The target is an HTH LytTR-type domain-containing protein from Lactobacillales.

Here is its sequence: MNTYVTVQQENTQEHFQVSLHFSEDQLRLFRSRGFRRPTIQNLQLTEIKHLYINELMGSPIVSFFYRDRRYTFYQFGPAVIEYLKEHLVA

And here is our starting nanobody, numbered sequentially along the chain: EVQLVESGGGVVQPGRSLRLSCAASGFSVSNYGMHWVRQAPGKGLEWIGNINILGRTKYNPSLKSLVTISRDDSTNTLYLQMNSLRAEDTAIYYCARSDRVRVLSVSELEYWGKGTLVTVSS

Predicted structure:
Amino acid sequence: MNTYVTVQQENTQEHFQVSLHFSEDQLRLFRSRGFRRPTIQNLQLTEIKHLYINELMGSPIVSFFYRDRRYTFYQFGPAVIEYLKEHLVA
Amino acid sequence: EVQLVESGGGVVQPGRSLRLSCAASGFSVSNYGMHWVRQAPGKGLEWIGNINILGRTKYNPSLKSLVTISRDDSTNTLYLQMNSLRAEDTAIYYCARSDRVRVLSVSELEYWGKGTLVTVSS
């Protein structure tokens, strides 16, 4: 499932598209990088903290901390926010 | 500063019902998973249940028919309703906040209240 993500760490910020995949214990993010090999991040669900679900300028977002980074996911198609909610909120 | 203050404990007769409250300050109860845990005399910590940020509840299977967890976002208060109290329900009852989306044990709960004592005695 595709979405747009912002990843913030201290004074740095990146914005990019990812494909999401939940397994039983992980959230996997696939980032395409043009001609380079895709980047894969595996987030352990037990290490996700400070889940925040709200709106940014009238659009739904899902945000959380993973280690020293804040991830913010945006509405990008009709189902991605609900997909995130159903798999993050236990 | 994060604070949790439990209240509503006391001496109650077997078969009665009791509602405990947990007043939270320094954060909004709707933004975190909130938990109730108890410790009977001479026993370990026993998880009772939680309410997640979407308002969905889960319960310890052994207690599911006896307890209900709710929250009031406007007063920033968490509740535990207990029914058909028995002598074995005598315990100190704690509320706690989880920073994690997945909690595997009570040892992972980061913020705790001081507890309120419930004594079930005839």
């Amino acid at each position: 499932m595709n979405t747009y993500v912002t990843v913030q760490q201290e004074n740095t910020q990146e914005h990019f598209q990812v494909s999401l995949h939940f397994s039983e214990d992980q959230l996997r993010l696939f980032r395409s990088r043009g001609f380079r090999r895709p980047t894969i991040q595996n987030l352990q669900l037990t290490e996700i903290k400070h889940l925040y679900i709200n709106e940014l300028m009238g659009s739904p977002i899902v945000s959380f901390f993973y280690r020293d980074r804040r991830y913010t996911f945006y509405q990008f198609g009709p189902a991605v926010i609900e997909y995130l909610k159903e798999h993050l909120v236990a | 500063e994060v604070q949790l203050v439990e209240s509503g404990g006391g001496v109650v007769q077997p078969g009665r019902s009791l509602r405990l409250s947990c007043a939270a300050s320094g954060f909004s109860v709707s933004n975190y998973g909130m938990h109730w845990v108890r410790q009977a005399p001479g026993k370990g910590l026993e998880w009772i249940g939680n309410i997640n940020i979407l308002g969905r509840t889960k319960y310890n299977p052994s207690l599911k028919s006896l307890v209900t967890i709710s929250r009031d976002d406007s007063t920033n208060t968490l509740y535990l309703q207990m029914n058909s109290l028995r002598a074995e329900d005598t315990a100190i009852y704690y509320c706690a906040r989880s920073d994690r989306v997945r909690v595997l044990s009570v040892s992972e709960l980061e913020y705790w209240g001081k507890g309120t004592l419930v004594t079930v005695s005839s």

All the structures and binding outcomes we discuss are computed rather than measured.

## Mutant 1

We begin with L54I+R100S+L104R+E110D in the binder, and predicted affinity decreases. Consider the target's K49: R100 lay against it and E110 formed a salt bridge with it, but the shorter S100 and D110 do neither. R104 gains a salt bridge to target D25, while binder R56 loses one to target E86 and binder I53 loses some packing. The losses probably outweigh the gains, though we cannot single out one mutation.

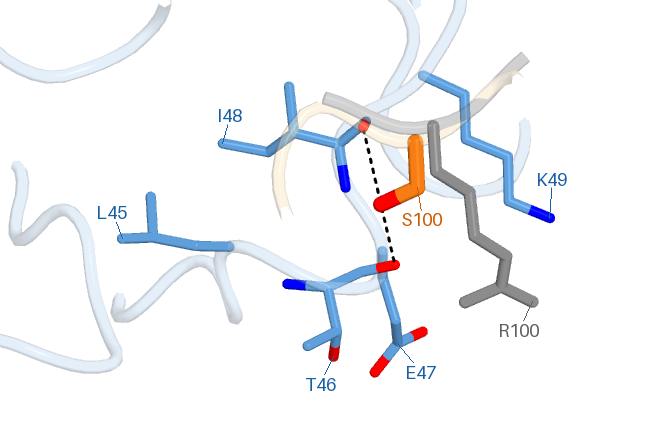
R100S beside target T46, E47 and K49, with the old side chain gray, the new one orange and the target's residues blue. Only one of the repeated predictions is pictured each time, with dashes for its possible hydrogen bonds; a bond that most other predictions lack is treated as absent in the text.

## Mutant 2

Back on the starting design, V101F makes the modelled interaction much weaker. V101, in CDR3, forms a backbone hydrogen bond with target I48 and rests against I48 and L51. With phenylalanine, the binder can no longer be placed reliably. Both side chains are hydrophobic, so the likely problem is fitting a rigid ring into this space.

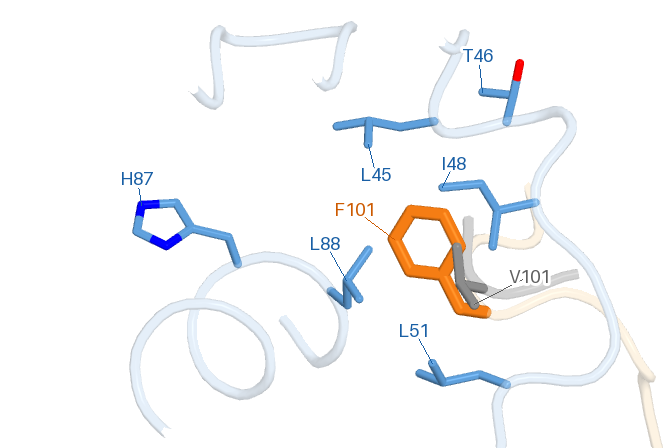
V101F among target L45, I48, L51 and L88.

## Mutant 3

K58Y+R102M brings a large predicted loss. K58, in CDR2, only grazes target A90, whereas R102, in CDR3, lies along target L45 and T46 and hydrogen-bonds to the backbone of H87 and L88. Methionine can mimic arginine's greasy stem but cannot donate those bonds. That makes R102M the likelier culprit, although we have no trustworthy structure to check.

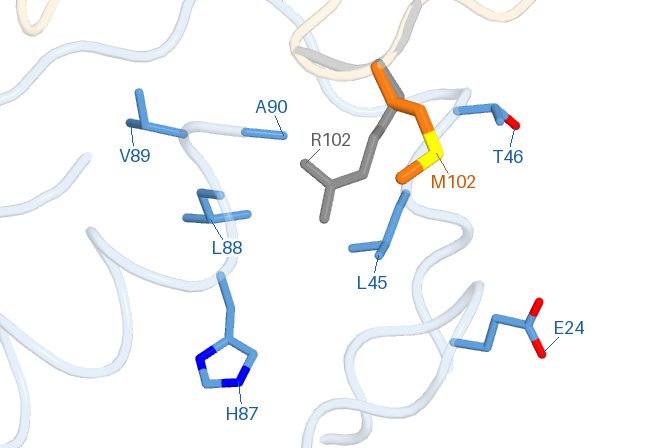
R102M with target L45, T46, H87 and L88.

## Mutant 4

With L54H, in CDR2, predicted binding is reduced. Leucine sat against target V89; histidine instead hydrogen-bonds to the backbone of K85 and V89, and binder R102 and L104 each lose some packing. Why might new hydrogen bonds fail to help? Polar groups must give up water to form them, so they may be worth less here than a hydrophobic contact.

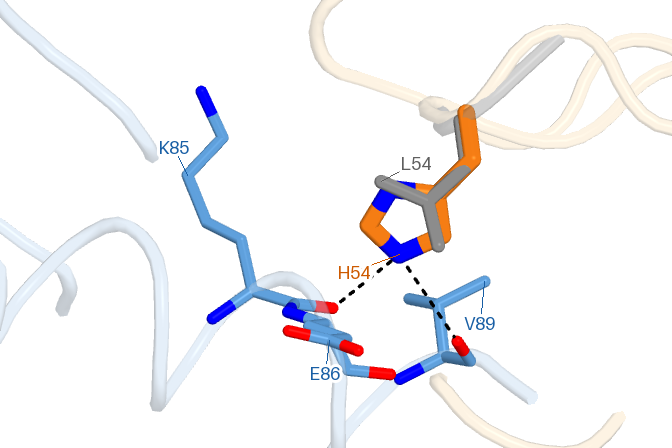
L54H near target K85, E86 and V89, with the old binder laid onto the new pose.

## Mutant 5

Y32Q+V101W is predicted to be strongly deleterious, and no dependable complex emerges. Y32, in CDR1, both leans on target H50 and hydrogen-bonds to it, and glutamine takes away its ring. Tryptophan at 101 is even bulkier than the phenylalanine we saw earlier, so crowding near target I48 and L51 could be explanation enough.

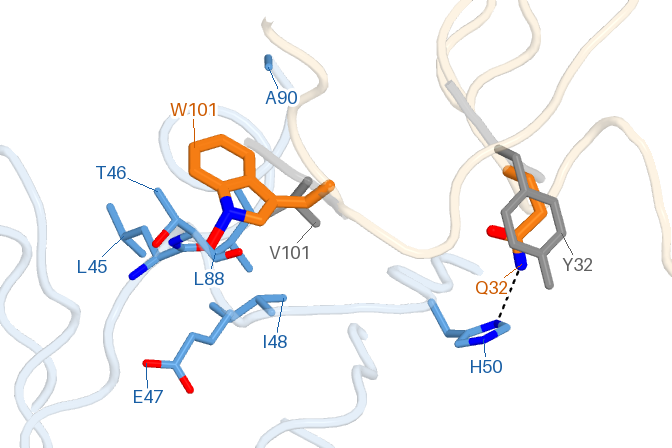
Y32Q+V101W with target L45, I48, H50 and L88.

## Mutant 6

Next comes R100Y, and predicted affinity increases. This CDR3 arginine hydrogen-bonded to the backbone of target T46, but it also held a positive charge close to target K49. Tyrosine gives up that bond and settles against E47 and K49. Plausibly, it relieves the repulsion while offering a broad face to both side chains. The gain comes even though binder E110 loses its salt bridge to K49. R100Y is carried forward as the running best.

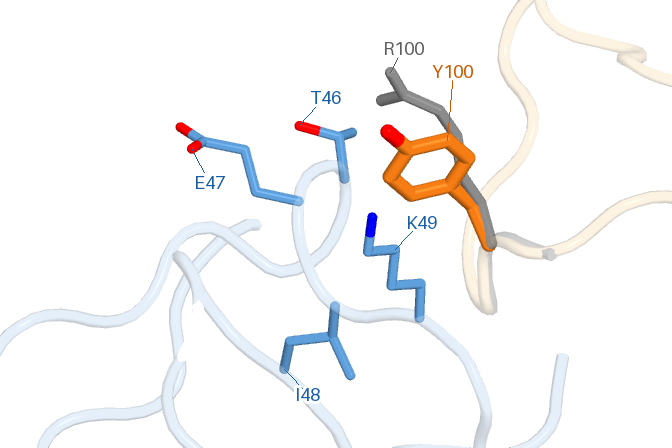
R100Y alongside target T46, E47 and K49.

## Mutant 7

On that background, Y32H+I53M+D99K+V101Y greatly reduces predicted binding and leaves the binder's position uncertain. Binder I53 had nestled against target L51 and the target's own I53, while D99 paired backbone to backbone with target H50. Lysine at 99 could put positive charge back near K49, and we again have a ring at 101. Either might hurt, but their effects are entangled with the other mutations.

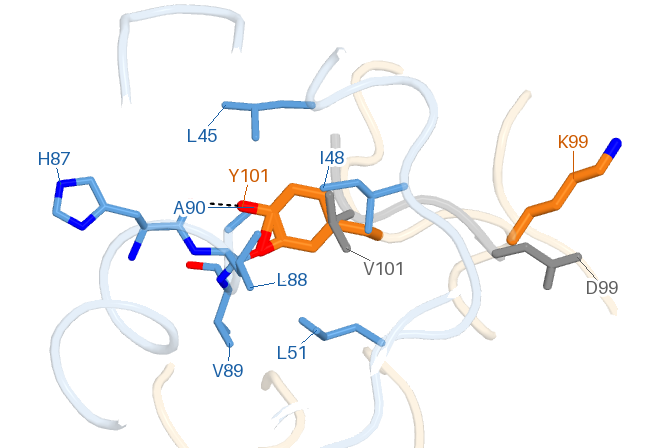
D99K+V101Y with target I48, L51 and L88.

## Mutant 8

For R56H+K58I+V101I+R102Y, the modelled interaction gets far weaker. Two working arginines disappear: R56, which formed a salt bridge with target E86, and R102, which reached the target backbone at H87 and L88. Their replacements seem unlikely to reproduce those bonds. Without a credible structure, however, we cannot judge any of the four mutations individually.

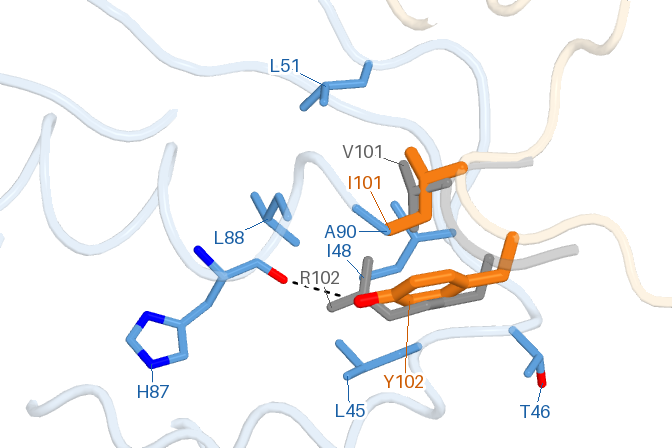
V101I+R102Y amid target L45, T46, I48, H87 and L88.

## Mutant 9

L54V+Y100Q gives a predicted loss. Both side chains shrink, and each gives up a neighbor on the target: V54 keeps V89 but loses K85, and Q100 keeps K49 but loses E47. Binder R102 also drops its hydrogen bond to target L88. The salt bridge from E110 to target K49 returns, apparently without making up the difference.

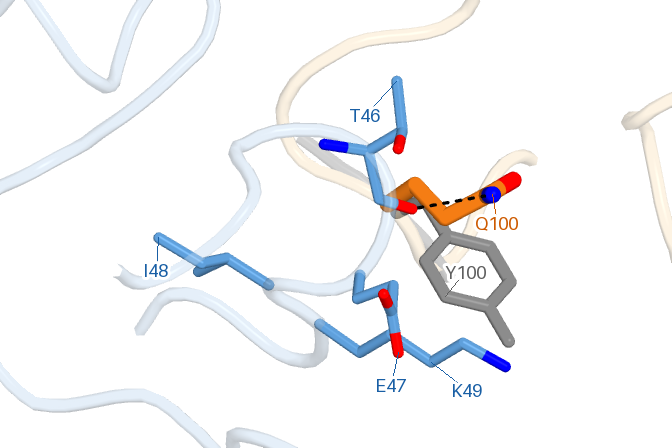
Y100Q next to target E47 and K49.

## Mutant 10

With N31L+D99M+Y100Q+L104N, predicted affinity decreases sharply. In the running best, N31 just brushes target L51, D99 meets H50, Y100 covers E47 and K49, and L104 touches T46. Altering so much of the CDR3 contact surface at once may unsettle the loop, but the new complex is too uncertain to tell us.

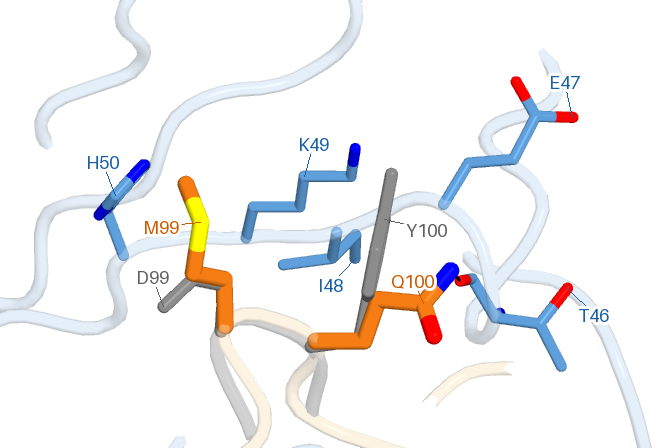
D99M+Y100Q with target E47, K49 and H50.

## Mutant 11

Now take S98A+V101I, which is predicted to be beneficial. Isoleucine keeps valine's backbone hydrogen bond to target I48 and its contacts with I48 and L51, and it also reaches L88. One extra carbon on the same branched shape seems to fill the space without crowding it. Position 98 makes no lasting target contact as either residue, though alanine could influence the loop's shape, so the credit stays with the pair. Both mutations join R100Y in the running best.

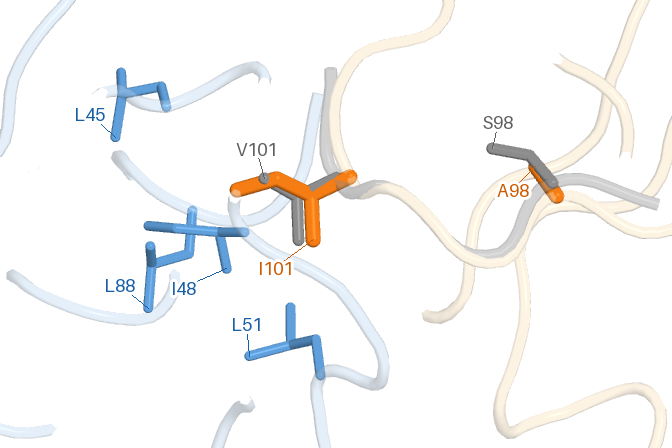
S98A+V101I with target L45, I48, L51 and L88.

## Mutant 12

N31W leaves predicted binding essentially unchanged. This CDR1 position only skims target L51, whether it holds asparagine or tryptophan. A large hydrophobic side chain presumably earns little when it finds no surface to bury itself against. The running best stays as it is.

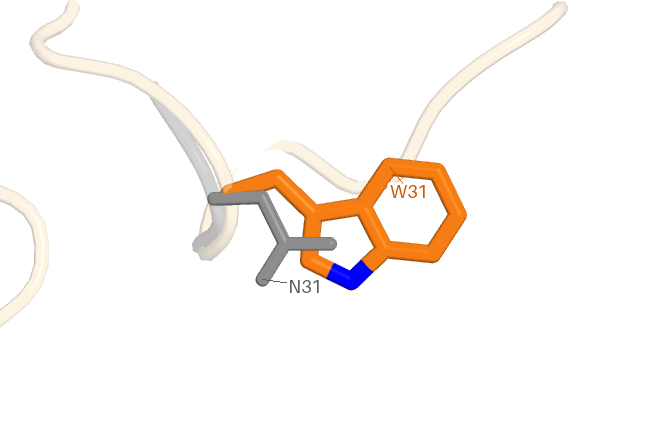
N31W, with no target residue close enough to be drawn.

## Mutant 13

Y32S+K58M+D99S+I101W weakens the modelled interaction severely, and no convincing binding arrangement remains. Y32 and D99, both partners of target H50, become small serines. Meanwhile, tryptophan replaces the isoleucine that fitted among target I48, L51 and L88. The result agrees with our earlier aromatic mutations at 101, without isolating that effect.

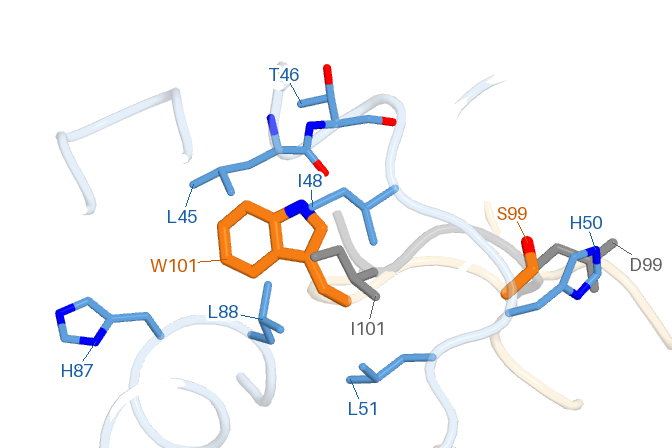
D99S+I101W with target I48, H50, L51 and L88.

## Mutant 14

With N31W+V106P+E108D+E110S, predicted binding is improved. The contacts do not explain why. W31 still hardly meets target L51, and it was predicted to be neutral alone; the three CDR3 positions have no persistent target contact before or after. Proline might stiffen the loop, or removing a negative charge might matter, but those are guesses. All four mutations enter the running best.

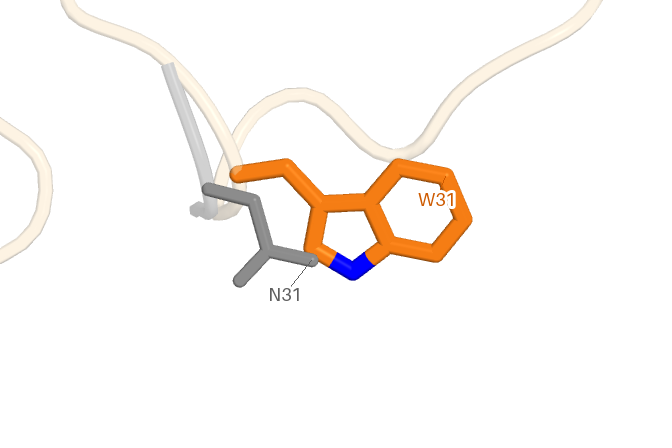
N31W in this mutant, with no target residue near enough to appear.

## Mutant 15

L54W produces a large predicted loss. Leucine was tucked against target K85 and V89, and with tryptophan the binder has no well-defined placement. The big ring is probably hard to accommodate. Histidine also lowered predicted affinity here, which suggests that this site prefers a medium-sized aliphatic side chain.

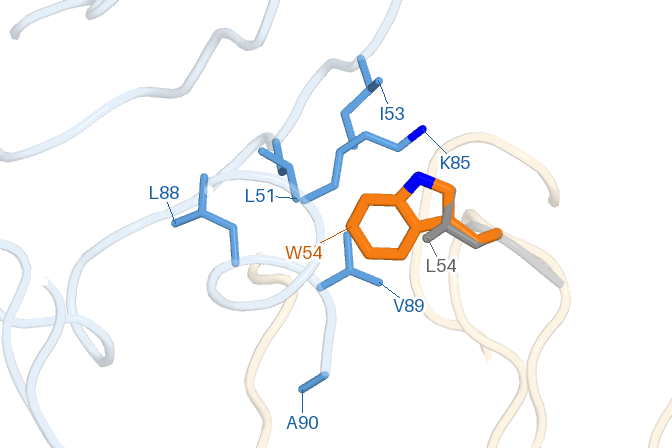
L54W laid onto the earlier design's pose, near target L51, K85, L88 and V89.

## Mutant 16

After W31N+Y100R+I101V+R102I, predicted affinity decreases steeply. Three mutations restore starting residues, and with them position 100 loses its contact with target E47 and position 101 loses L88. I102 still lies against target L45 and T46, but cannot make arginine's hydrogen bonds to H87 and L88. Binder Y32 also loses its packing with target H50. Hydrophobic contact alone may be insufficient at 102, although the reversions probably contribute too.

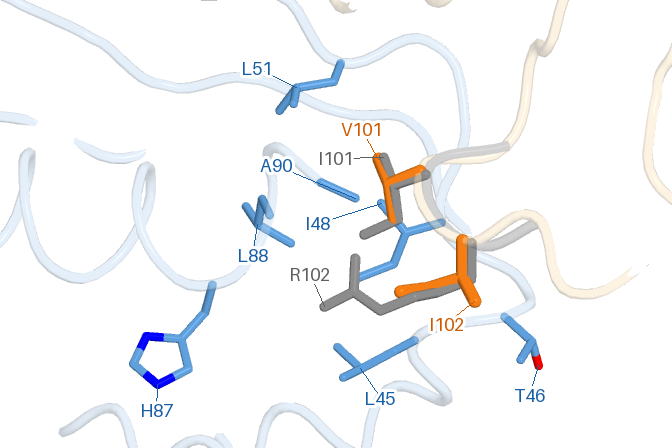
I101V+R102I among target L45, T46, I48, H87 and L88.

## Mutant 17

D99E+I101R is predicted to be highly deleterious. Glutamate keeps the negative charge beside target H50 and only lengthens the side chain. Arginine is the more drastic change, bringing length and charge to where isoleucine met target I48, L51 and L88. Burying that charge would be costly, so I101R is the main suspect, though there is no reliable structure to confirm it.

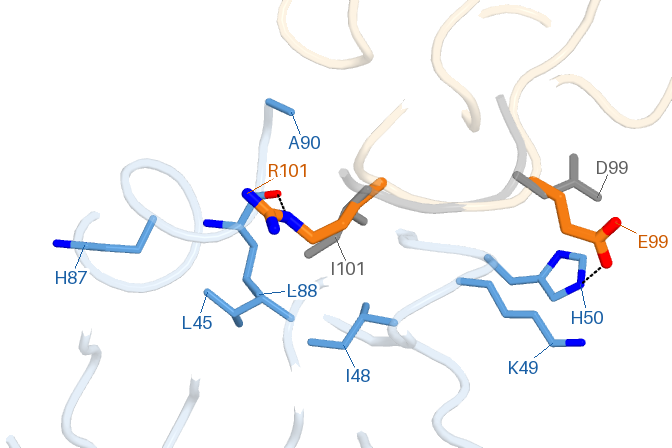
D99E+I101R with target I48, K49, H50 and L88.

## The design and the target

The overall best is mutant 14, which carries N31W+S98A+R100Y+V101I+V106P+E108D+E110S relative to the start. Its predicted binding is greatly improved over the starting nanobody's, and its interface is modelled with confidence.

Here is its sequence: EVQLVESGGGVVQPGRSLRLSCAASGFSVSWYGMHWVRQAPGKGLEWIGNINILGRTKYNPSLKSLVTISRDDSTNTLYLQMNSLRAEDTAIYYCARADYIRVLSPSDLSYWGKGTLVTVSS

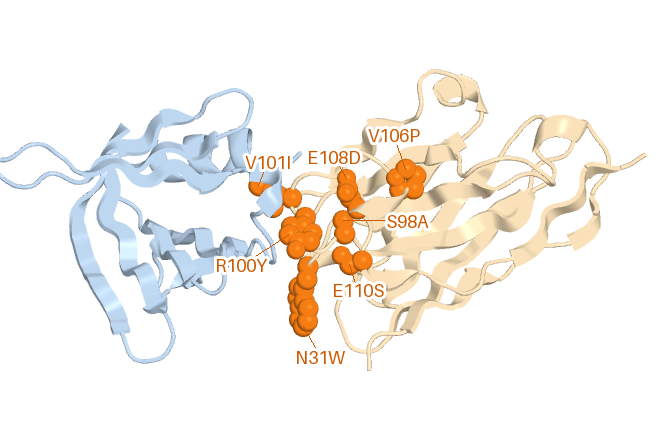
The whole final complex, with the target pale blue, the binder pale orange and the side chains that differ from the start as orange spheres.

So what does this target want from a binder? The predictions favor a CDR3 whose residues 99 to 102 run along the target from L45 to L51, held by backbone hydrogen bonds from 99 to H50 and from 101 to I48. At 100, they favor an uncharged aromatic side chain, tyrosine, against target E47 and K49. At 101, they favor a branched aliphatic one, with isoleucine reaching I48, L51 and L88. At 102, they favor keeping arginine, which supplies both packing and hydrogen bonds to the target backbone.

Around that core, the best design keeps Y32 and D99 on target H50. In CDR2, the polar N52 hydrogen-bonds to the backbone of target A90, while the aliphatic I53 and L54 together cover target L51, I53, K85 and V89. Remember that Y32, I53, D99 and R102 were changed only alongside other residues, and N52 never was, so the case for keeping them is less direct.

The predictions argue against rings at 54 or 101 and against positive charge at 100, beside target K49. More tentatively, they also argue against charge at 101 and against giving up arginine's hydrogen bonds at 102.